# Varying an antibody Fv against a PilZ domain-containing protein

The target is a PilZ domain-containing protein from Methylobacteriaceae: MGGGLPPKRRRMPYGMGQVRTGSDECDLTFTVDLIGVRRDATRGLQAGDVLEVDLVAGAGASTAVCRTTDGATVGALAAFRGLVSLLGCLGQGVRFEALIEDVGATRCTVTVTRAEA

The starting Fv, numbered sequentially along its heavy (H:) and light (L:) chains: VH: QVQLQQSGPRLVRPSQTLSLTCAISGDSVSKLYVWWSWIRQSPSRGLEWLGRTLYLGSWFNDYAVSVKSRITVNPDTSRNQFTLQLNSVTPEDTALYYCARDWLSGSSPSGAVTDYWGQGTLVTVSS VL: QSALTQPASVSGSPGQSITISCTGTSSDVDEYSYVNWYQQHPDKAPKVLLYEDSKRASGVSSRFSGSKSGNTASLTISGLQAEDQADYHCSSYDSSGEQVFGGGTKLTVL

Structure prediction before any mutation:
Amino acid sequence: MGGGLPPKRRRMPYGMGQVRTGSDECDLTFTVDLIGVRRDATRGLQAGDVLEVDLVAGAGASTAVCRTTDGATVGALAAFRGLVSLLGCLGQGVRFEALIEDVGATRCTVTVTRAEA
Amino acid sequence: QVQLQQSGPRLVRPSQTLSLTCAISGDSVSKLYVWWSWIRQSPSRGLEWLGRTLYLGSWFNDYAVSVKSRITVNPDTSRNQFTLQLNSVTPEDTALYYCARDWLSGSSPSGAVTDYWGQGTLVTVSS
Amino acid sequence: QSALTQPASVSGSPGQSITISCTGTSSDVDEYSYVNWYQQHPDKAPKVLLYEDSKRASGVSSRFSGSKSGNTASLTISGLQAEDQADYHCSSYDSSGEQVFGGGTKLTVL
């Protein structure tokens, strides 16, 4: 039976995550567009591919970026309601992954969920 | 209160390198969710985007195909500025050069809005 | 050939309304691409008027409005005033992520 979903993917079917740090409150799920999408990085990506989610800091603020397993930056998460919660959890060392729902040369939509250990 | 102040030479000889600087006040060159761009304007081609630099945890550049072989855009975080370097110029590169900030509005991944522009630098390429 | 086509000039009298069109090709700029509009007075840098087809930038008069139908965006200026005399540029991002501009439209207020 080879037609199932990838075993690593977990998705919250309803609602949005909550803002918390360091606990079960990091069981967050969001669907969000990436911005600043890098055409070099989307070449060869398709829906169902999994990206890593990494915390990054800029001047006066932080966000998260999605990277391929070989370290190429695909884009940053667009501002969304759960971003602060996600950043807090990432800062505590909680791992997240981003499942590609849709991707083009300069667009990428992902569902972000806590990665399984 | 974002202001972009341009500087650089206004006359460049053919085959040389055009170099311009854009100093940023009221914002940071490493601000997330923005691009820092160079755009030029000439009577024959109108407004023409040349390239950008952006910060996403590391630095990235995008360049217009028309100039990609000759252009470099560099951020300088210590001076809070970014530069344009255009190599091997010809008289066709004579134009009014602008630096600009593009704000990524976040409602669409496919574009931005150019919400702040420098004052412009008229660069003449002539022998 | 520009990826965005604008009329070279338009004119109107004070108090009238005018519309400036901006038409993209389906291969570079399509009905799903946002269009921004910039106003440029002589010897000045461009200034954003509208973004995302129809949203006004801060401080822009409600006399400026935008719409889009298919691959054609429109800027409408109602109640024309002398200070509206300027060049108007449409802009978008093509499928490669490059910023593209229309050729510009010179508005003359008679």

All structures and binding effects here are computed estimates, and none has been tested experimentally.

## Round 1

Consider H:Y55W/L56H/F60E. Relative to the starting design, our first parent, predicted affinity is sharply lowered. In the parent's CDR-H2, H:Tyr55 hydrogen-bonds to the backbone of target Ala57 and rests on Gly58, H:Leu56 meets target Thr73, and H:Phe60 lies against target Arg38 and Thr73. The variant has no reliable bound model, so the damage can't be traced to one replacement.

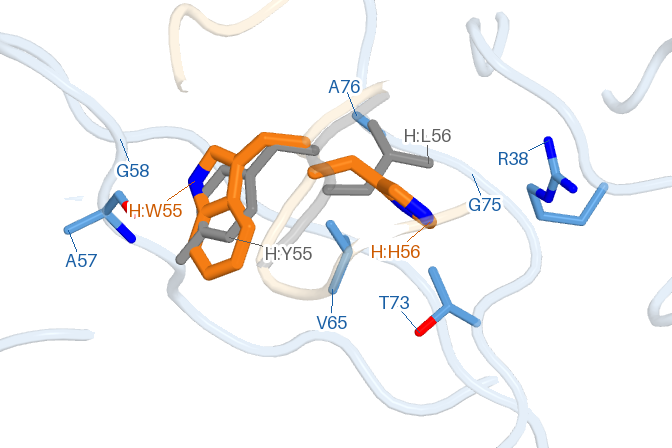
H:Y55W/L56H overlaid on the parent's pose, with old side chains gray, new ones orange, and target residues including Ala57, Gly58 and Thr73 blue. Each close-up shows one of several predicted models, with close polar atoms joined by dashes; the text counts only contacts that most of the models share.

## Round 2

Variant H:L56F is predicted to be a severely compromised binder. Exchanging the leucine against target Thr73 for phenylalanine is enough to leave the binding mode uncertain. Both are hydrophobic, so the ring's size or shape is the likely problem.

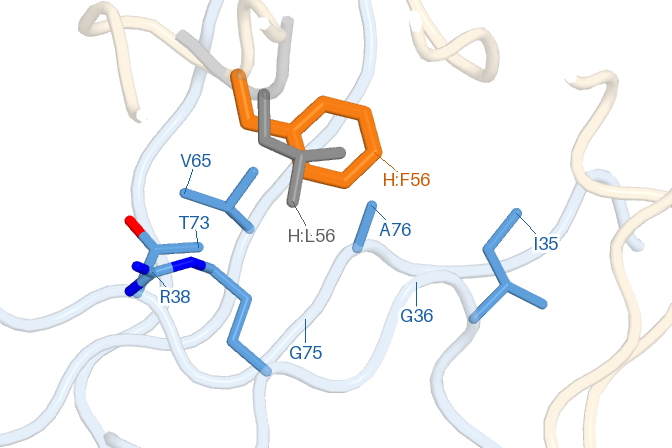
H:L56F near target Val65, Thr73 and Ala76.

## Round 3

With H:S30A/L32V/Y33R, the binder is expected to bind far less tightly. In the parent's CDR-H1, H:Ser30 makes a backbone hydrogen bond with target Ala59, and H:Leu32 covers target Gly58, Ser62 and Thr63. H:Tyr33 contacts target Ile35 and hydrogen-bonds to Thr63 and the Leu77 backbone. No convincing complex emerges. A charge beside that isoleucine may be costly, though the other replacements could contribute.

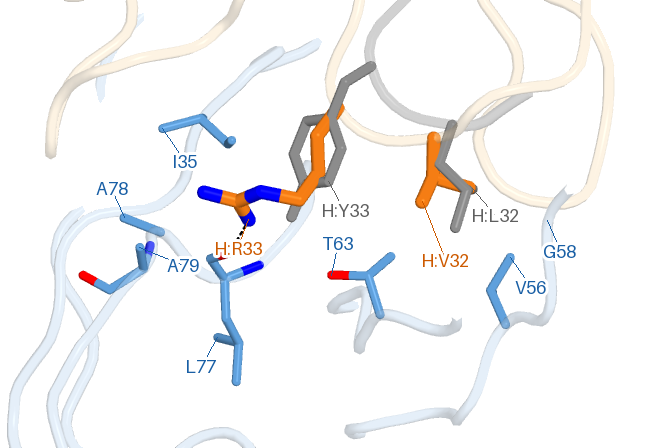
H:L32V/Y33R near target Ile35, Gly58 and Thr63.

## Round 4

Honestly, the H:L56H mutant looks like a big step backward in the predictions. With histidine replacing the leucine on target Thr73, the Fv can't be placed reliably. Two different rings have now failed here, suggesting a need for an aliphatic shape.

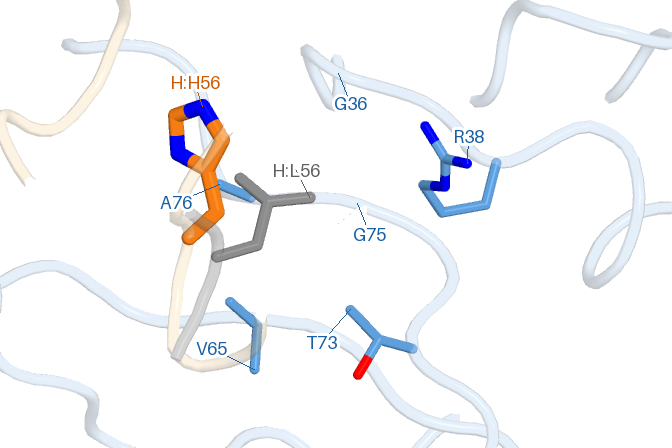
H:L56H overlaid on the parent's pose, near target Val65 and Thr73.

## Round 5

Consider H:Y33F/L56Y. Computed affinity falls far below the parent's. H:Phe33 lacks the hydroxyl for hydrogen bonding to target Thr63 and Leu77, and H:Tyr56 brings another ring to the Thr73 contact. There is no trustworthy structure to inspect, but rounds 2 and 4 suggest the second replacement could suffice.

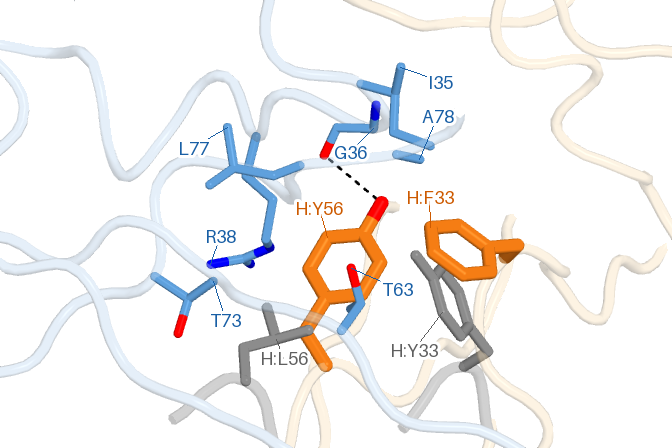
H:Y33F/L56Y near target Ile35, Thr63 and Thr73.

## Round 6

Variant H:Y33S/L104S models as a much weaker binder. H:Tyr33 and CDR-H3's H:Leu104 both press against target Ile35 in the parent. Two small, polar serines probably leave that hydrophobic side chain uncovered, although the variant's placement is too uncertain to confirm it.

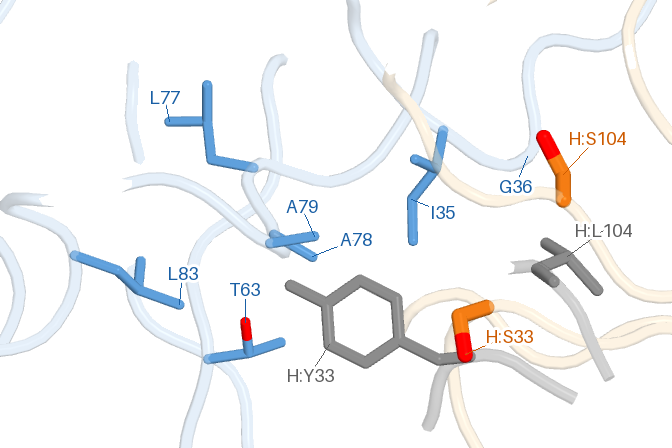
H:Y33S/L104S near target Ile35, Ala78 and Ala79.

## Round 7

With H:Y33L/L54D/V113T, the binder is predicted to bind more tightly, and it becomes the parent. H:Leu33 keeps the contact with target Ile35 while giving up tyrosine's hydrogen bonds. H:Asp54 in CDR-H2 only grazes target Arg38, as the leucine did, and position H:113 in CDR-H3 makes no lasting contact either way.

The Fv shifts, so H:Leu32 gains target Ala57, and H:Leu56 trades target Thr73 for Val65 and Ala76. Better nonpolar packing plausibly explains the gain, but no single replacement can take the credit.

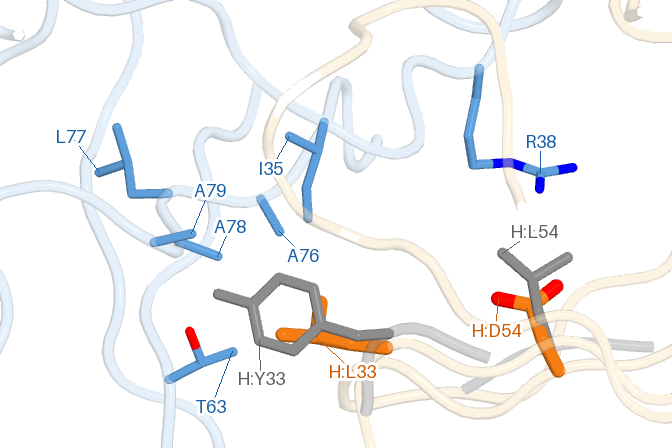
H:Y33L/L54D near target Ile35, Arg38 and Thr63.

## Round 8

Honestly, the H:L32N/L:S96D mutant looks like a step backward in predicted binding. H:Leu32 spans target Ala57, Gly58, Ser62 and Thr63, whereas asparagine keeps only Thr63 and hydrogen-bonds to the Ala61 backbone. In CDR-L3, L:Asp96 turns a simple contact with target Arg39 into a salt bridge. The pose moves, bringing H:Tyr55 onto target Gly58. The new polar bonds apparently don't repay the lost packing.

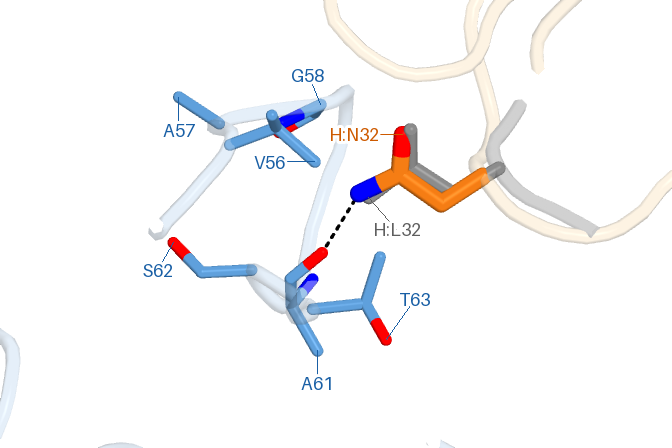
H:L32N near target Ala57, Ala61 and Thr63.

## Round 9

Consider H:G57W. Relative to the parent, modeled affinity is greatly lowered. This CDR-H2 glycine sits just within reach of target Val56 and Arg67, and the tryptophan variant finds no dependable pose. Space may be tight, or the loop may need a backbone conformation that favors glycine.

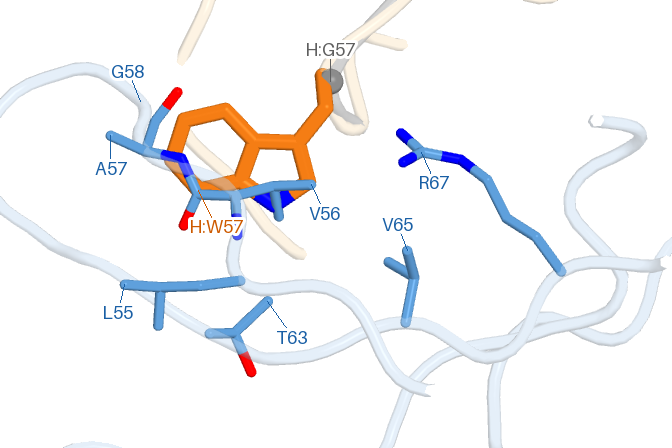
H:G57W overlaid on the parent's pose, near target Val56 and Arg67.

## Round 10

Variant H:S108Y is predicted to be a compromised binder. The CDR-H3 serine only brushes target Ile35, while tyrosine lies against target Asp33. The Fv moves, H:Asp54 gains a salt bridge to target Arg38, and H:Pro109 leaves target Arg107. These mixed changes don't clearly explain the loss.

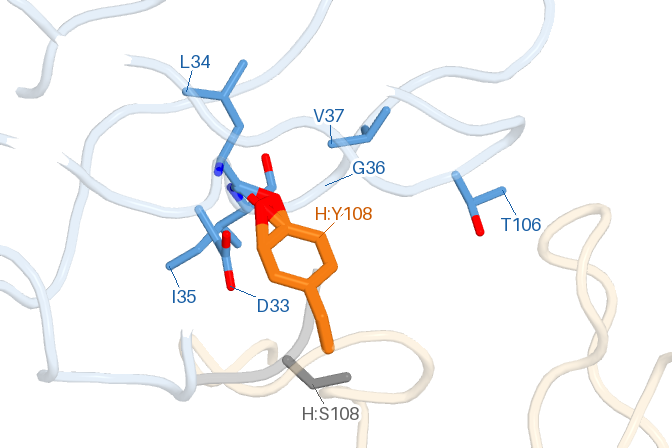
H:S108Y near target Asp33 and Ile35.

## Round 11

With H:P109S, the binder is expected to bind more tightly, and this replacement is carried forward. Proline rests on target Arg107, whereas serine only skims target Ile35, Gly36 and Thr106. Contacts alone don't account for the gain. Perhaps removing proline's backbone constraint lets CDR-H3 settle more comfortably.

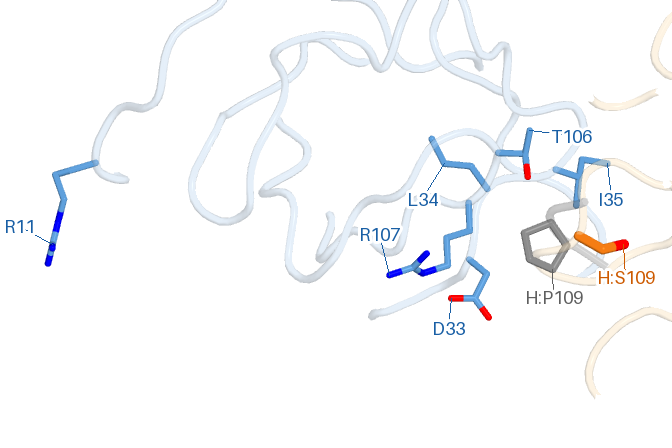
H:P109S near target Ile35, Thr106 and Arg107.

## Round 12

Honestly, the H:K31Q/H:G57N/L:G97A mutant looks like a major setback for computed affinity. Positions H:31 in CDR-H1 and L:97 in CDR-L3 keep their marginal contacts with target Ala59 and Thr106, respectively. H:Asn57 now leans on target Val56 and H:Asp54 pairs with target Arg38, but H:Leu32 loses target Ala57. Given round 9, losing H:Gly57 is the main suspect.

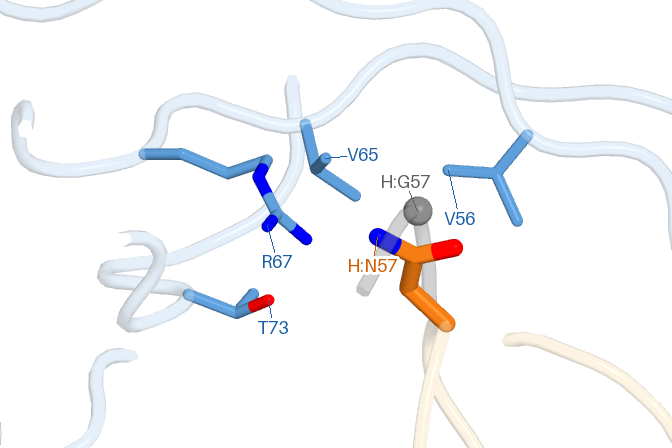
H:G57N near target Val56, Val65 and Arg67.

## Round 13

Consider H:D54Q/F60R/S107Y. Predicted affinity drops steeply from the parent's. H:Arg60 retains phenylalanine's contact with target Arg38 but loses Thr73, and it puts two positive charges together. H:Gln54, still at the fringe of that target arginine, removes a negative charge, while position H:107 in CDR-H3 stays off the interface. Electrostatic repulsion is a reasonable explanation.

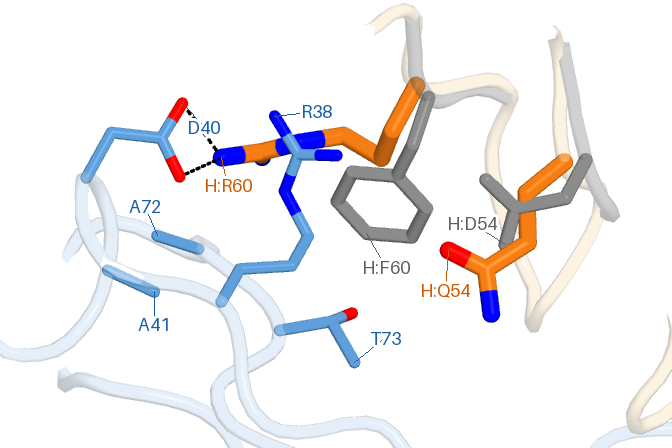
H:D54Q/F60R near target Arg38, Asp40 and Thr73, with the parent overlaid on the new pose.

## Round 14

Variant H:W103R/S108A/S109T is predicted to bind about as well as the parent, which stays. Within CDR-H3, neither residue at H:103 steadily engages the target. H:Ala108 picks up glancing contacts around target Ile35 and Thr106, and H:Thr109 restores packing against target Arg107. This stretch seems fairly tolerant.

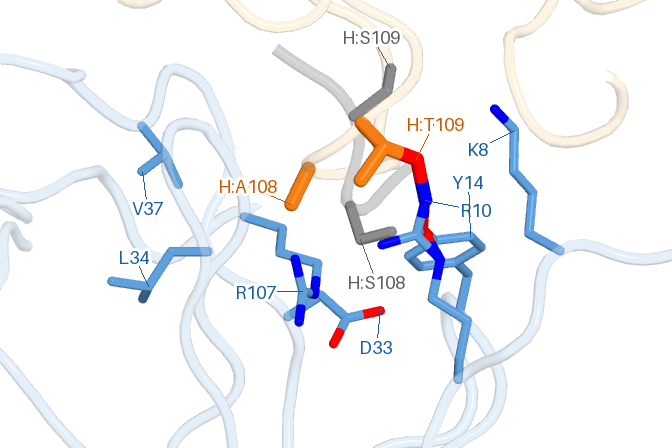
H:S108A/S109T near target Asp33 and Arg107, with the parent overlaid on the new pose.

## Round 15

With H:S105V, the modeled binder appears to bind about as tightly, so the parent is kept. This CDR-H3 position swaps a faint contact with target Ile35 for one with Ala79, and H:Ser109 gains a backbone hydrogen bond to target Gly36. The valine probably buries too little surface to matter.

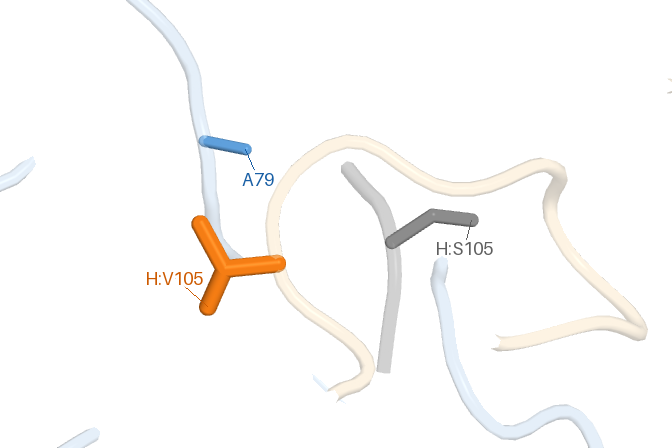
H:S105V near target Ala79.

## Round 16

Honestly, the H:W35N/G57W/S108N mutant looks far worse in the predictions. In the parent, CDR-H1's H:Trp35 lightly touches target Gly36, H:Gly57 borders target Val56 and Arg67, and H:Ser108 has no stable partner. No credible bound arrangement results. H:G57W was already damaging alone, so we learn little about the asparagines.

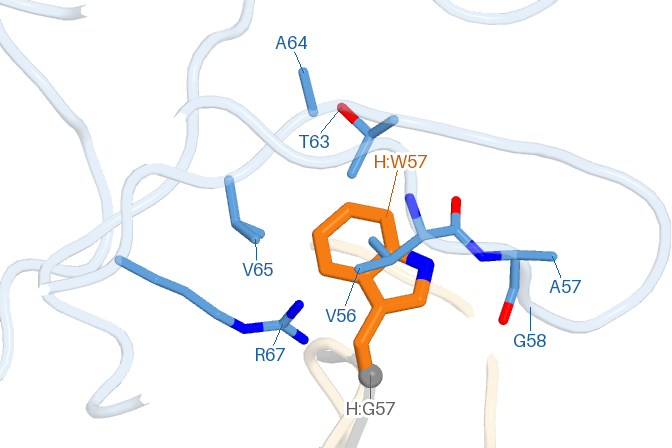
H:G57W overlaid on the parent's pose, near target Val56, Val65 and Arg67.

## Round 17

Consider H:F60H/L:E31Y. Relative to the parent, predicted affinity is raised, and both replacements are kept. Histidine gives up target Thr73 but still lies against Arg38, and its ring nitrogens allow a hydrogen bond to target Asp40. Position L:31 in CDR-L1 has no persistent contact before or after.

Elsewhere, H:Leu33 gains target Ala78, H:Leu56 regains target Thr73, and H:Asp54 takes over the salt bridge to target Arg38 from framework H:Asp62. Histidine is the likelier contributor, though it isn't tested alone.

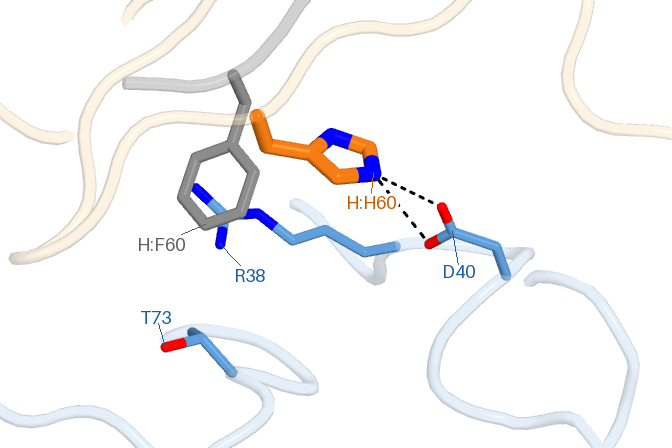
H:F60H near target Arg38, Asp40 and Thr73.

## What this target wants

The best design comes from round 17 and carries H:Y33L/L54D/F60H/P109S/V113T plus L:E31Y. It is predicted to bind far better than the start, with a confidently modeled interface.

Its sequence: VH: QVQLQQSGPRLVRPSQTLSLTCAISGDSVSKLLVWWSWIRQSPSRGLEWLGRTDYLGSWHNDYAVSVKSRITVNPDTSRNQFTLQLNSVTPEDTALYYCARDWLSGSSSSGATTDYWGQGTLVTVSS VL: QSALTQPASVSGSPGQSITISCTGTSSDVDYYSYVNWYQQHPDKAPKVLLYEDSKRASGVSSRFSGSKSGNTASLTISGLQAEDQADYHCSSYDSSGEQVFGGGTKLTVL

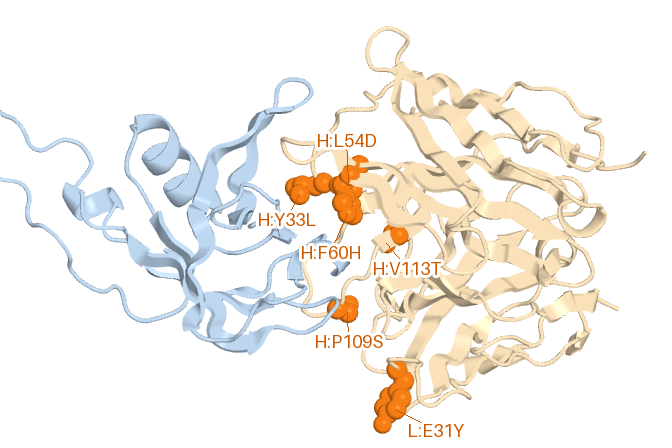
The final complex, with the target pale blue, the binder pale orange, and side chains that differ from the start as orange spheres.

The predictions favor aliphatic packing over the target's small and nonpolar residues. H:Leu32 covers target Ala57, Gly58, Ser62 and Thr63, H:Leu33 meets Ile35 and Ala78, and H:Leu56 fits among Arg38, Val65, Thr73 and Ala76. H:Trp35 adds a contact with target Gly36.

They also favor acidic and polar partners for the target's charged patch. Target Arg38 takes a salt bridge from H:Asp54, a backbone hydrogen bond from H:Ser58 and packing from H:His60, which also bonds to target Asp40. Target Arg39 pairs with H:Asp62 and L:Glu98 and hydrogen-bonds to the backbones of H:Tyr63 and L:Ser96.

In the loops, the models prefer glycine at H:57 and serine over proline at H:109. They disfavor rings at H:56 and tyrosine at H:108. On the weaker evidence of combined replacements, they also disfavor asparagine at H:32, serines at both H:33 and H:104, and positive charge beside target Arg38. An extra salt bridge doesn't guarantee better predicted binding, since several losing variants gain one.